# Side-chain replacements in a minibinder for a Corynebacterium YceI-like protein

The target is the lipid/polyisoprenoid-binding YceI-like domain-containing protein from Corynebacterium.

Target sequence: MTITAGTYALDAAHTTIGFVARHAMITKVRGNFNEFEGTLTVGENIADSAATATVKTASIDTKNADRDAHVKGEDFFDVEKFPEMTFTATKFDVNEAGEGTVTGDLTIKGTTKSVDFKVDEAGVAEDPFGNTRLGFEAKTSINRLDFGIDFNAPLKTGGVLVSEEIKIELEVSAIKQ

Starting minibinder: DEQLAKFLVSFGEADMAQADPKDPEAINIYLKFAQETAEYFEKKGIPQEFINKMRGFIAQYEAMLRAN

Structure prediction before any mutation:
Amino acid sequence: MTITAGTYALDAAHTTIGFVARHAMITKVRGNFNEFEGTLTVGENIADSAATATVKTASIDTKNADRDAHVKGEDFFDVEKFPEMTFTATKFDVNEAGEGTVTGDLTIKGTTKSVDFKVDEAGVAEDPFGNTRLGFEAKTSINRLDFGIDFNAPLKTGGVLVSEEIKIELEVSAIKQ
Amino acid sequence: DEQLAKFLVSFGEADMAQADPKDPEAINIYLKFAQETAEYFEKKGIPQEFINKMRGFIAQYEAMLRAN
């Protein structure tokens, strides 16, 4: 097994929970959620693994304070009513090369949908401080409308301001407990 | 309201940050968004500072197009 069994906790300092949206079909607008926690329990058989993550929606950072203020409001995340997003894995299909799919229930703004994260480069290494680290990349795409984030700009072209497709891009580093 | 105006301006700022004078097709798309947004602000009586911000972007895009 290339991935050592055990319980791992997300290292917030070396984990990125990121997303990409498009404005006017051509401008990428990127952001991260900077406050989160999560646990991955790797079974002896990968299929027996478990994972959960909780992300604080108020920690959204799109590199623009005015944009961040608006997306925290009722048109988008409504962070006062929905302070957290959550993910709970339901299926692990990752091979010895560290590639595969992790399926799970993603809850945003009170709506839960099953999503498939494409996992790449999953592996375990020892760091200089003696920690066993699990690292991987994970990606998926969602449609924001499925989660009730259906804001349309009141412009002549309406609905073009922010793409419906949102790409979620994770860079994970987790420390074996 | 003002929060929506700031939100719309933030996308104008993102467009300007990646604007390349050597790509006039993209510049025209950015210009159209800035023009539509300024018109919307005018119709809604949004404070002049936001209209001026979008008009500043318009002027810069027009200058870029002239330089090509």
């Amino acid at each position: 097994m290339t991935i050592t069994a055990g319980t791992y906790a997300l290292d917030a300092a070396h984990t990125t929970i990121g997303f990409v949206a498009r404005h006017a079909m051509i401008t990428k607008v990127r952001g991260n959620f900077n406050e989160f926690e999560g646990t991955l329990t790797v079974g002896e058989n990968i299929a027996d693994s478990a994972a959960t993550a909780t992300v604080k929606t108020a920690s959204i950072d799109t590199k623009n304070a005015d944009r961040d203020a608006h997306v925290k409001g009722e048109d988008f995340f409504d962070v006062e009513k929905f302070p957290e997003m959550t993910f709970t894995a339901t299926k692990f299909d990752v091979n010895e090369a560290g590639e595969g799919t992790v399926t799970g229930d993603l809850t945003i703004k009170g709506t839960t949908k099953s999503v498939d994260f494409k996992v790449d480069e999953a592996g375990v290494a020892e760091d200089p401080f003696g920690n066993t680290r699990l690292g991987f990349e994970a990606k998926t795409s969602i449609n924001r409308l499925d989660f009730g984030i259906d804001f349309n700009a009141p412009l002549k072209t309406g609905g073009v301001l922010v793409s419906e497709e949102i790409k979620i891009e994770l860079e994970v580093s987790a420390i074996k407990q | 309201d003002e929060q929506l105006a700031k939100f719309l301006v933030s996308f104008g700022e993102a467009d300007m940050a990646q604007a390349d004078p050597k790509d006039p097709e993209a510049i025209n798309i950015y210009l159209k968004f800035a023009q539509e947004t300024a018109e919307y602000f005018e119709k809604k009586g949004i404070p002049q500072e936001f209209i001026n911000k979008m008009r500043g972007f318009i002027a810069q895009y027009e200058a870029m197009l002239r330089a090509n």

All structures and outcomes are computed rather than measured, with each effect drawn from a comparison of predicted interfaces.

## Round 1: E36D

Swapped into the starting design, E36D leaves predicted binding about the same. Binder E36, in helix 2, rests against target T157. Aspartate keeps the charge but is one carbon shorter, and only grazes target L155, K156 and T157. The lost packing appears to count for little, and the starting design remains the running best.

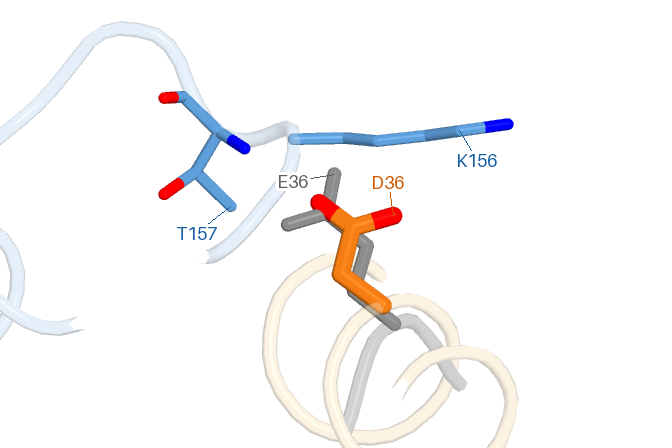
E36D beside target K156 and T157, with the old side chain in gray, the new one in orange and target residues in blue. Here and below, any dashes link polar atoms that lie close in one sampled model; the discussion ignores those that don't recur across predictions.

## Round 2: S10E+F11M

S10E+F11M is predicted to weaken binding greatly. In binder helix 1, S10 hydrogen-bonds to target R67, while F11 lies against target H23, V29, R67, L161 and V162. The variant has no reliably modelled position on the target, so its contacts are unknown. Although glutamate complements arginine in charge, it may be too long for a site that suits serine. Its effect cannot be separated from that of F11M, and both are dropped.

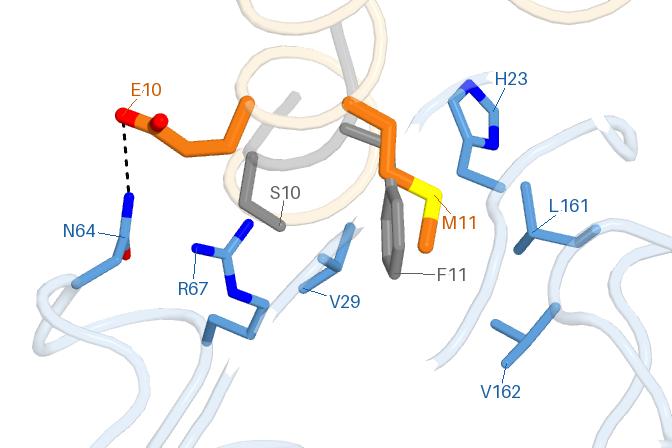
S10E+F11M with target H23, V29, N64, R67, L161 and V162.

## Round 3: D15T

In the D15T variant, computed binding is far weaker than in the running best. Binder D15, in helix 1, hydrogen-bonds to H23 and T27 in the target's strands. With threonine, the complex cannot be modelled with confidence. A neutral, branched side chain probably cannot bridge these two partners as a carboxylate does, and it is also less suited to a helix. D15 stays.

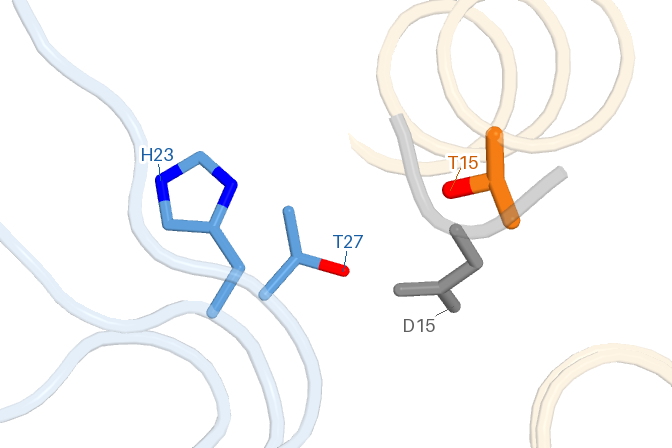
D15T with target H23 and T27.

## Round 4: Q3S

For Q3S, the prediction is enhanced binding. Near the start of binder helix 1, Q3 only brushes target A69 and H70. Serine forms a hydrogen bond to that histidine, and binder L4 now packs against it too. The short hydroxyl side chain plausibly helps this end of the helix settle against the target. Q3S enters the running best.

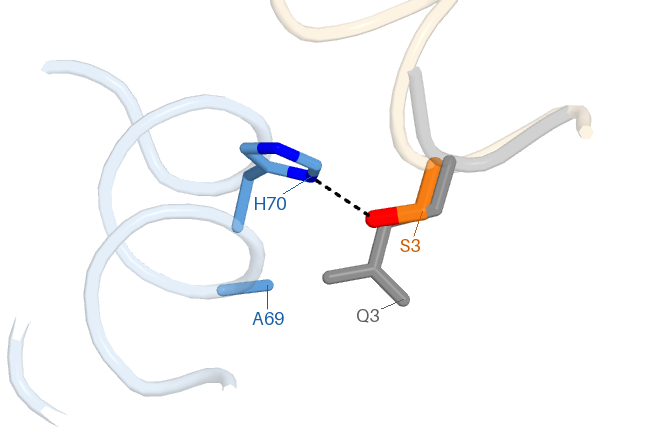
Q3S with target A69 and H70.

## Round 5: S10L+F33K

The S10L+F33K variant is expected to bind far more weakly than the running best. Leucine lacks the hydroxyl that binder S10 offers target R67. In helix 2, lysine puts a charge where binder F33 meets target H23, L155 and L161, a largely nonpolar patch. Either could be costly, but no dependable structure emerges to show how. Neither is kept.

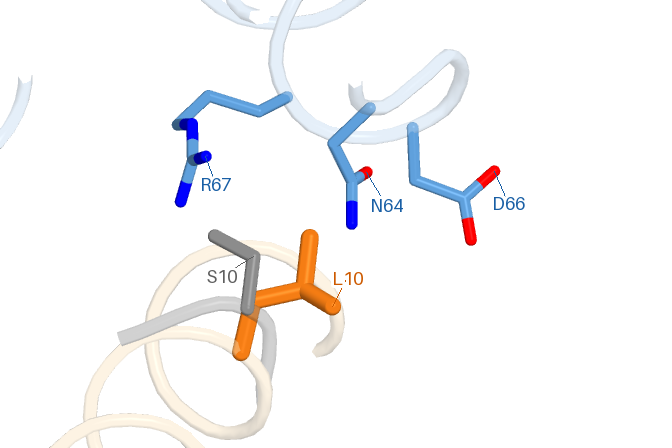
S10L with target N64, D66 and R67.

## Round 6: K6R

Introduced into the running best, K6R makes little difference to modelled binding. At this position in binder helix 1, lysine and arginine both lie against target D66. Each offers a long, positive side chain to an acidic neighbor, which may explain why they are interchangeable. K6 is retained.

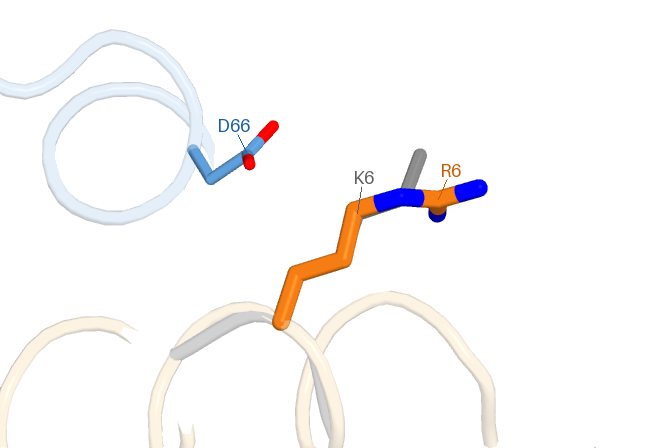
K6R with target D66.

## Round 7: L4T

L4T is predicted to weaken binding. Binder L4, in helix 1, nestles against target H70, F151 and P154. Threonine hardly reaches the first two and loses the proline. These rings seem to need a longer, more hydrophobic partner, so L4 stays.

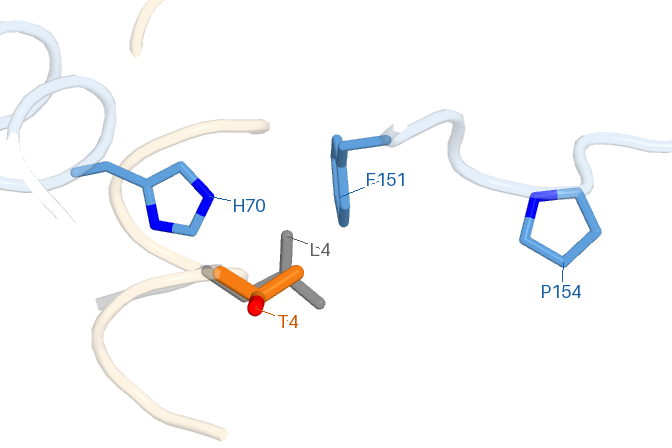
L4T with target H70, F151 and P154.

## Round 8: Y30H+E36D

In the Y30H+E36D variant, predicted binding is stronger than in the running best. Both positions lie in binder helix 2. H30 rests on target I26, as the tyrosine does before replacement. Binder E36 by now hydrogen-bonds to both the backbone and side chain of target T157, and D36 keeps only the backbone bond.

These contacts do not explain the gain. The neutral result for E36D in round 1 hints at a role for Y30H, but that comparison lacks Q3S, so the credit stays with the pair. Both are carried forward.

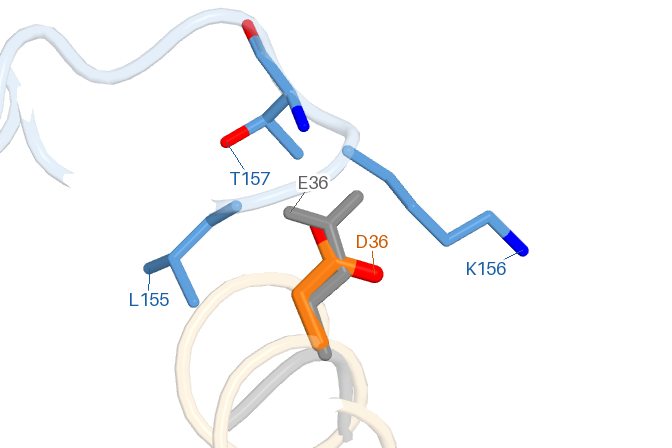
E36D with target L155, K156 and T157.

## Round 9: K6A+F7W

For K6A+F7W, the prediction is sharply reduced binding. Binder A6 still touches target D66 but offers it no positive charge. Binder F7, in helix 1, sits among target R67, H70, V71, F76, F151 and L161. Tryptophan keeps these partners and adds target V162, while binder F11 loses contact with target R67. The larger ring may disturb the fit, or the missing charge may matter. The pair is set aside.

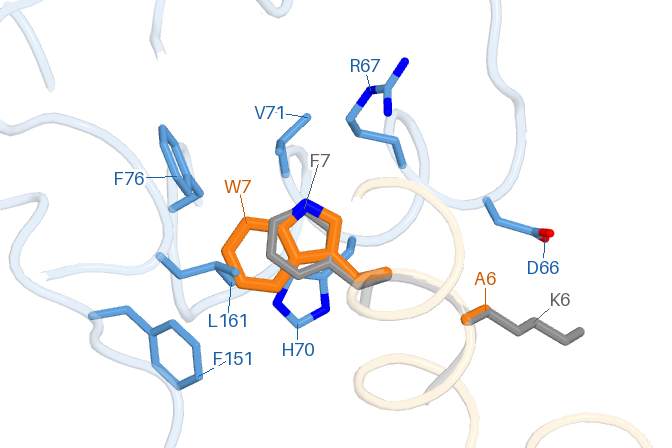
K6A+F7W with target D66, R67, H70, V71, F76, F151 and L161.

## Round 10: F11A

The F11A variant is expected to bind about as well as the running best. Of the broad target patch under binder F11, alanine reaches only H23. Nearby, binder F7 loses target V71, binder L8 loses target L161, and binder S10 loses a hydrogen bond to target R67. The contacts do not explain why this costs so little, but the ring at position 11 appears dispensable. The running best is unchanged.

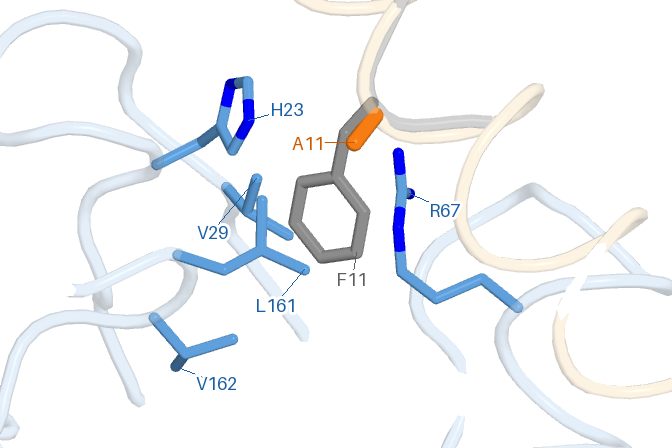
F11A with target H23, V29, R67, L161 and V162.

## Round 11: F11L+F50L

Swapped into the running best, F11L+F50L boosts predicted binding. Binder L11, like alanine, retains only target H23. Binder L4 also loses target P154, and binder F7 and L8 lose their packing against target L161. Position 50, in binder helix 3, makes no lasting target contact as either residue.

The gain is therefore not explained by added contact. One or both leucines may improve how the binder's own helices fit together, though neither is tested alone. Both join the running best.

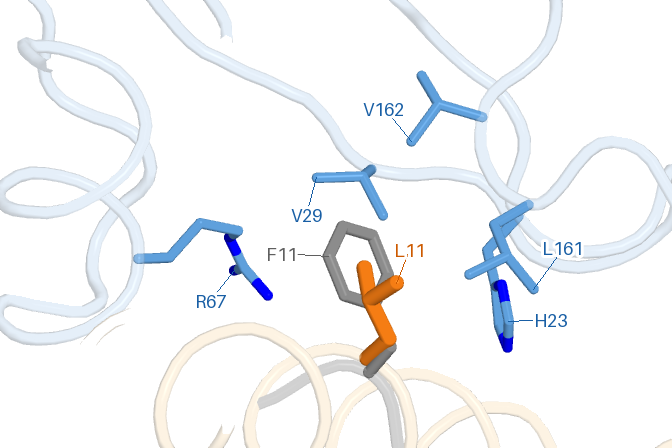
F11L with target H23, V29, R67, L161 and V162.

## Round 12: L8F+A14H

L8F+A14H is predicted to weaken binding. Binder L8 and A14, both in helix 1, only skim the target. F8 presses against target F151, A153, P154, L155 and L161, while H14 meets target T27 and V29 and hydrogen-bonds to the backbone of target K28. Binder L4 and L11 gain packing as well.

However, binder E13, Q18 and D36 lose hydrogen bonds to target N64, the K28 backbone and the T157 backbone, respectively. The added bulk may shift the binder enough to spoil polar contacts across the interface. Neither replacement is kept.

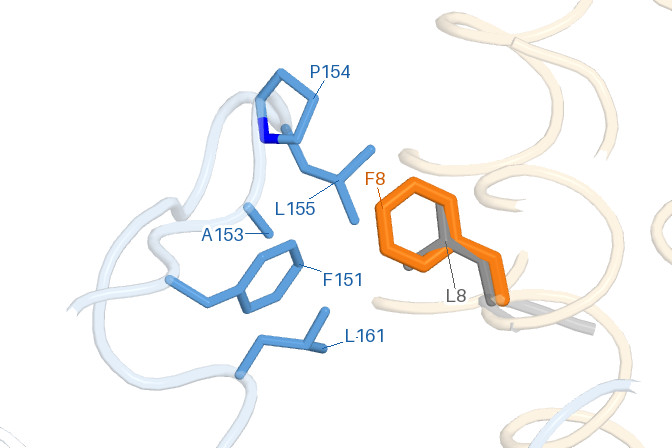
L8F with target F151, A153, P154, L155 and L161.

## Round 13: F7L+E13N

In the F7L+E13N variant, modelled binding is much weaker than in the running best. Binder L7 keeps most of the phenylalanine's partners but loses target V71. Further along helix 1, N13 fails to maintain the hydrogen bond from binder E13 to target N64. A new contact between binder L11 and target L161 does not compensate. Leucine may underfill the site, although the two effects are not separated here. The pair is dropped.

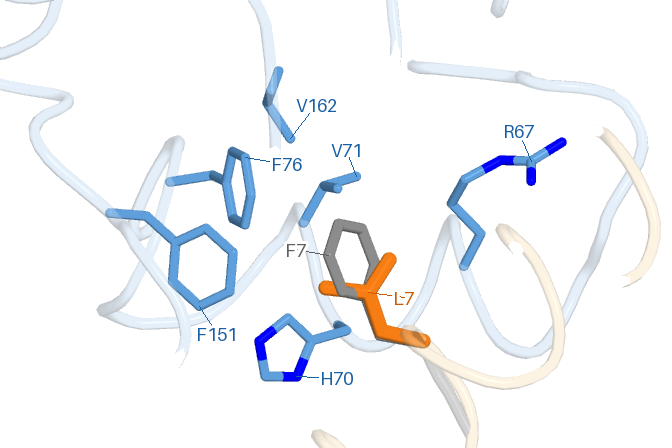
F7L with target R67, H70, V71, F76, F151 and V162.

## Round 14: F7Q+E39Q

For F7Q+E39Q, the prediction is a large loss of binding. F7Q offers a polar amide to the hydrophobic target residues V71, F76 and F151. E39Q, in binder helix 2, removes the charge needed for a salt bridge with target K156. Both are plausible causes, but the variant's placement is too uncertain to reveal new contacts. F7 and E39 stay.

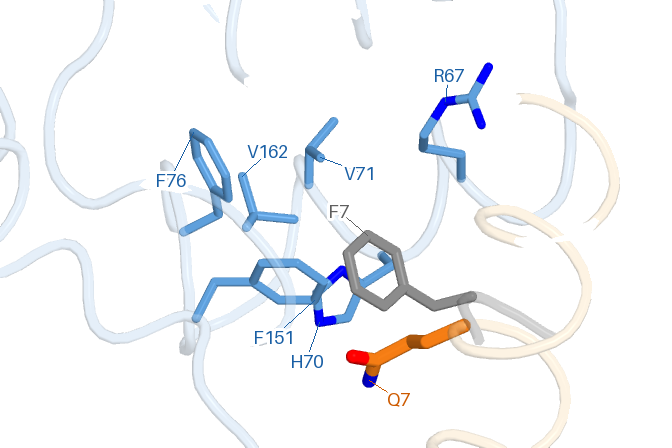
F7Q with target R67, H70, V71, F76, F151 and V162.

## Round 15: A14R+H30Y

The A14R+H30Y variant is expected to bind much more weakly than the running best. Binder A14 lightly touches target T27, V29 and R67, and binder H30 lies on target I26. The variant yields no trustworthy bound structure. Arginine may crowd the target's strand or repel its R67. Tyrosine at position 30 fits in earlier designs, but restoring it may undo some of the gain from round 8. Neither replacement is adopted.

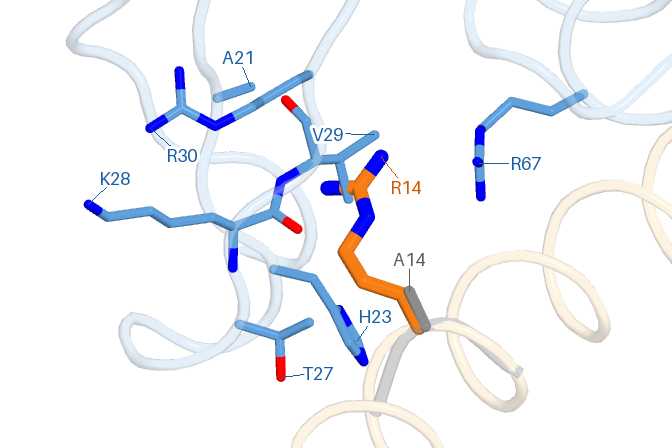
A14R, laid onto the earlier design's pose, with target residues including H23, T27, K28, V29, R30 and R67.

## Round 16: K6R+E13W

Placed in the running best, K6R+E13W leaves computed binding essentially unaltered. Binder R6 keeps the contact with target D66, as in round 6. Binder W13 gives up the hydrogen bond to target N64 and finds no stable partner. That bond seems expendable, which makes F7L the likelier cause of the loss in round 13. The running best stays as it is.

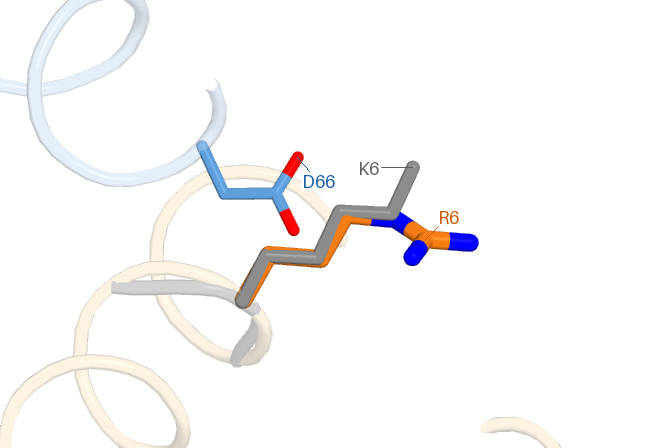
K6R with target D66.

## The resulting design

The best design overall carries Q3S+F11L+Y30H+E36D+F50L. It is predicted to bind far better than the starting design, and its interface is modelled with confidence.

Final minibinder: DESLAKFLVSLGEADMAQADPKDPEAINIHLKFAQDTAEYFEKKGIPQELINKMRGFIAQYEAMLRAN

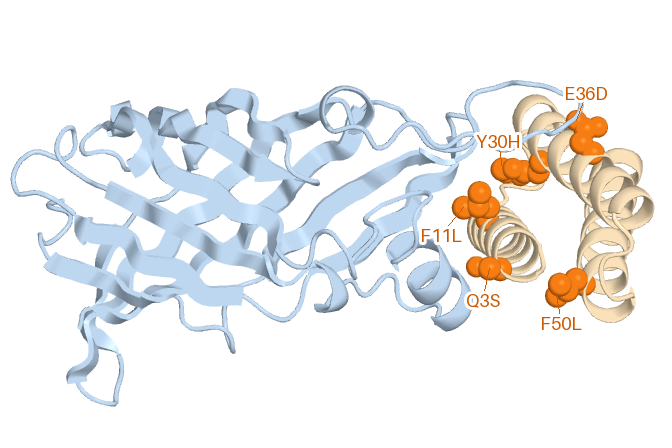
The whole final complex, with the target in pale blue, the binder in pale orange and side chains that differ from the start as orange spheres.

## What this target wants from a binder

The predictions favor a binder whose helix 1 combines fitted hydrophobic groups with short polar ones. Phenylalanine at position 7 sits among target R67, H70, V71, F76 and F151, and leucine at position 4 covers target H70 and F151. Serines at positions 3 and 10 hydrogen-bond to target H70 and R67, respectively, and aspartate at position 15 bridges target H23 and T27. Single replacements support the choices at positions 3, 4 and 15, whereas the evidence for 7 and 10 comes from pairs.

In helix 2, the favored design places I29 and H30 on target I26, F33 on target H23, L155 and L161, and Y40 on target P154 and L155. Its acidic D36 and E39 engage target T157 and K156. Binder I29 and Y40 are never varied, and H30, F33 and E39 are tested only in pairs.

There is more freedom elsewhere on the binder. Position 6 accepts lysine or arginine, and position 13 appears not to need its hydrogen bond. Position 11 needs no aromatic ring, and leucine there is favored together with leucine at position 50.

The predictions argue against threonine at binder positions 4 and 15. With the caution due to paired replacements, they also argue against changing the size or polarity of F7, enlarging positions 8, 10 and 14, or putting a charge at position 33. More contact with this target does not by itself mean stronger predicted binding.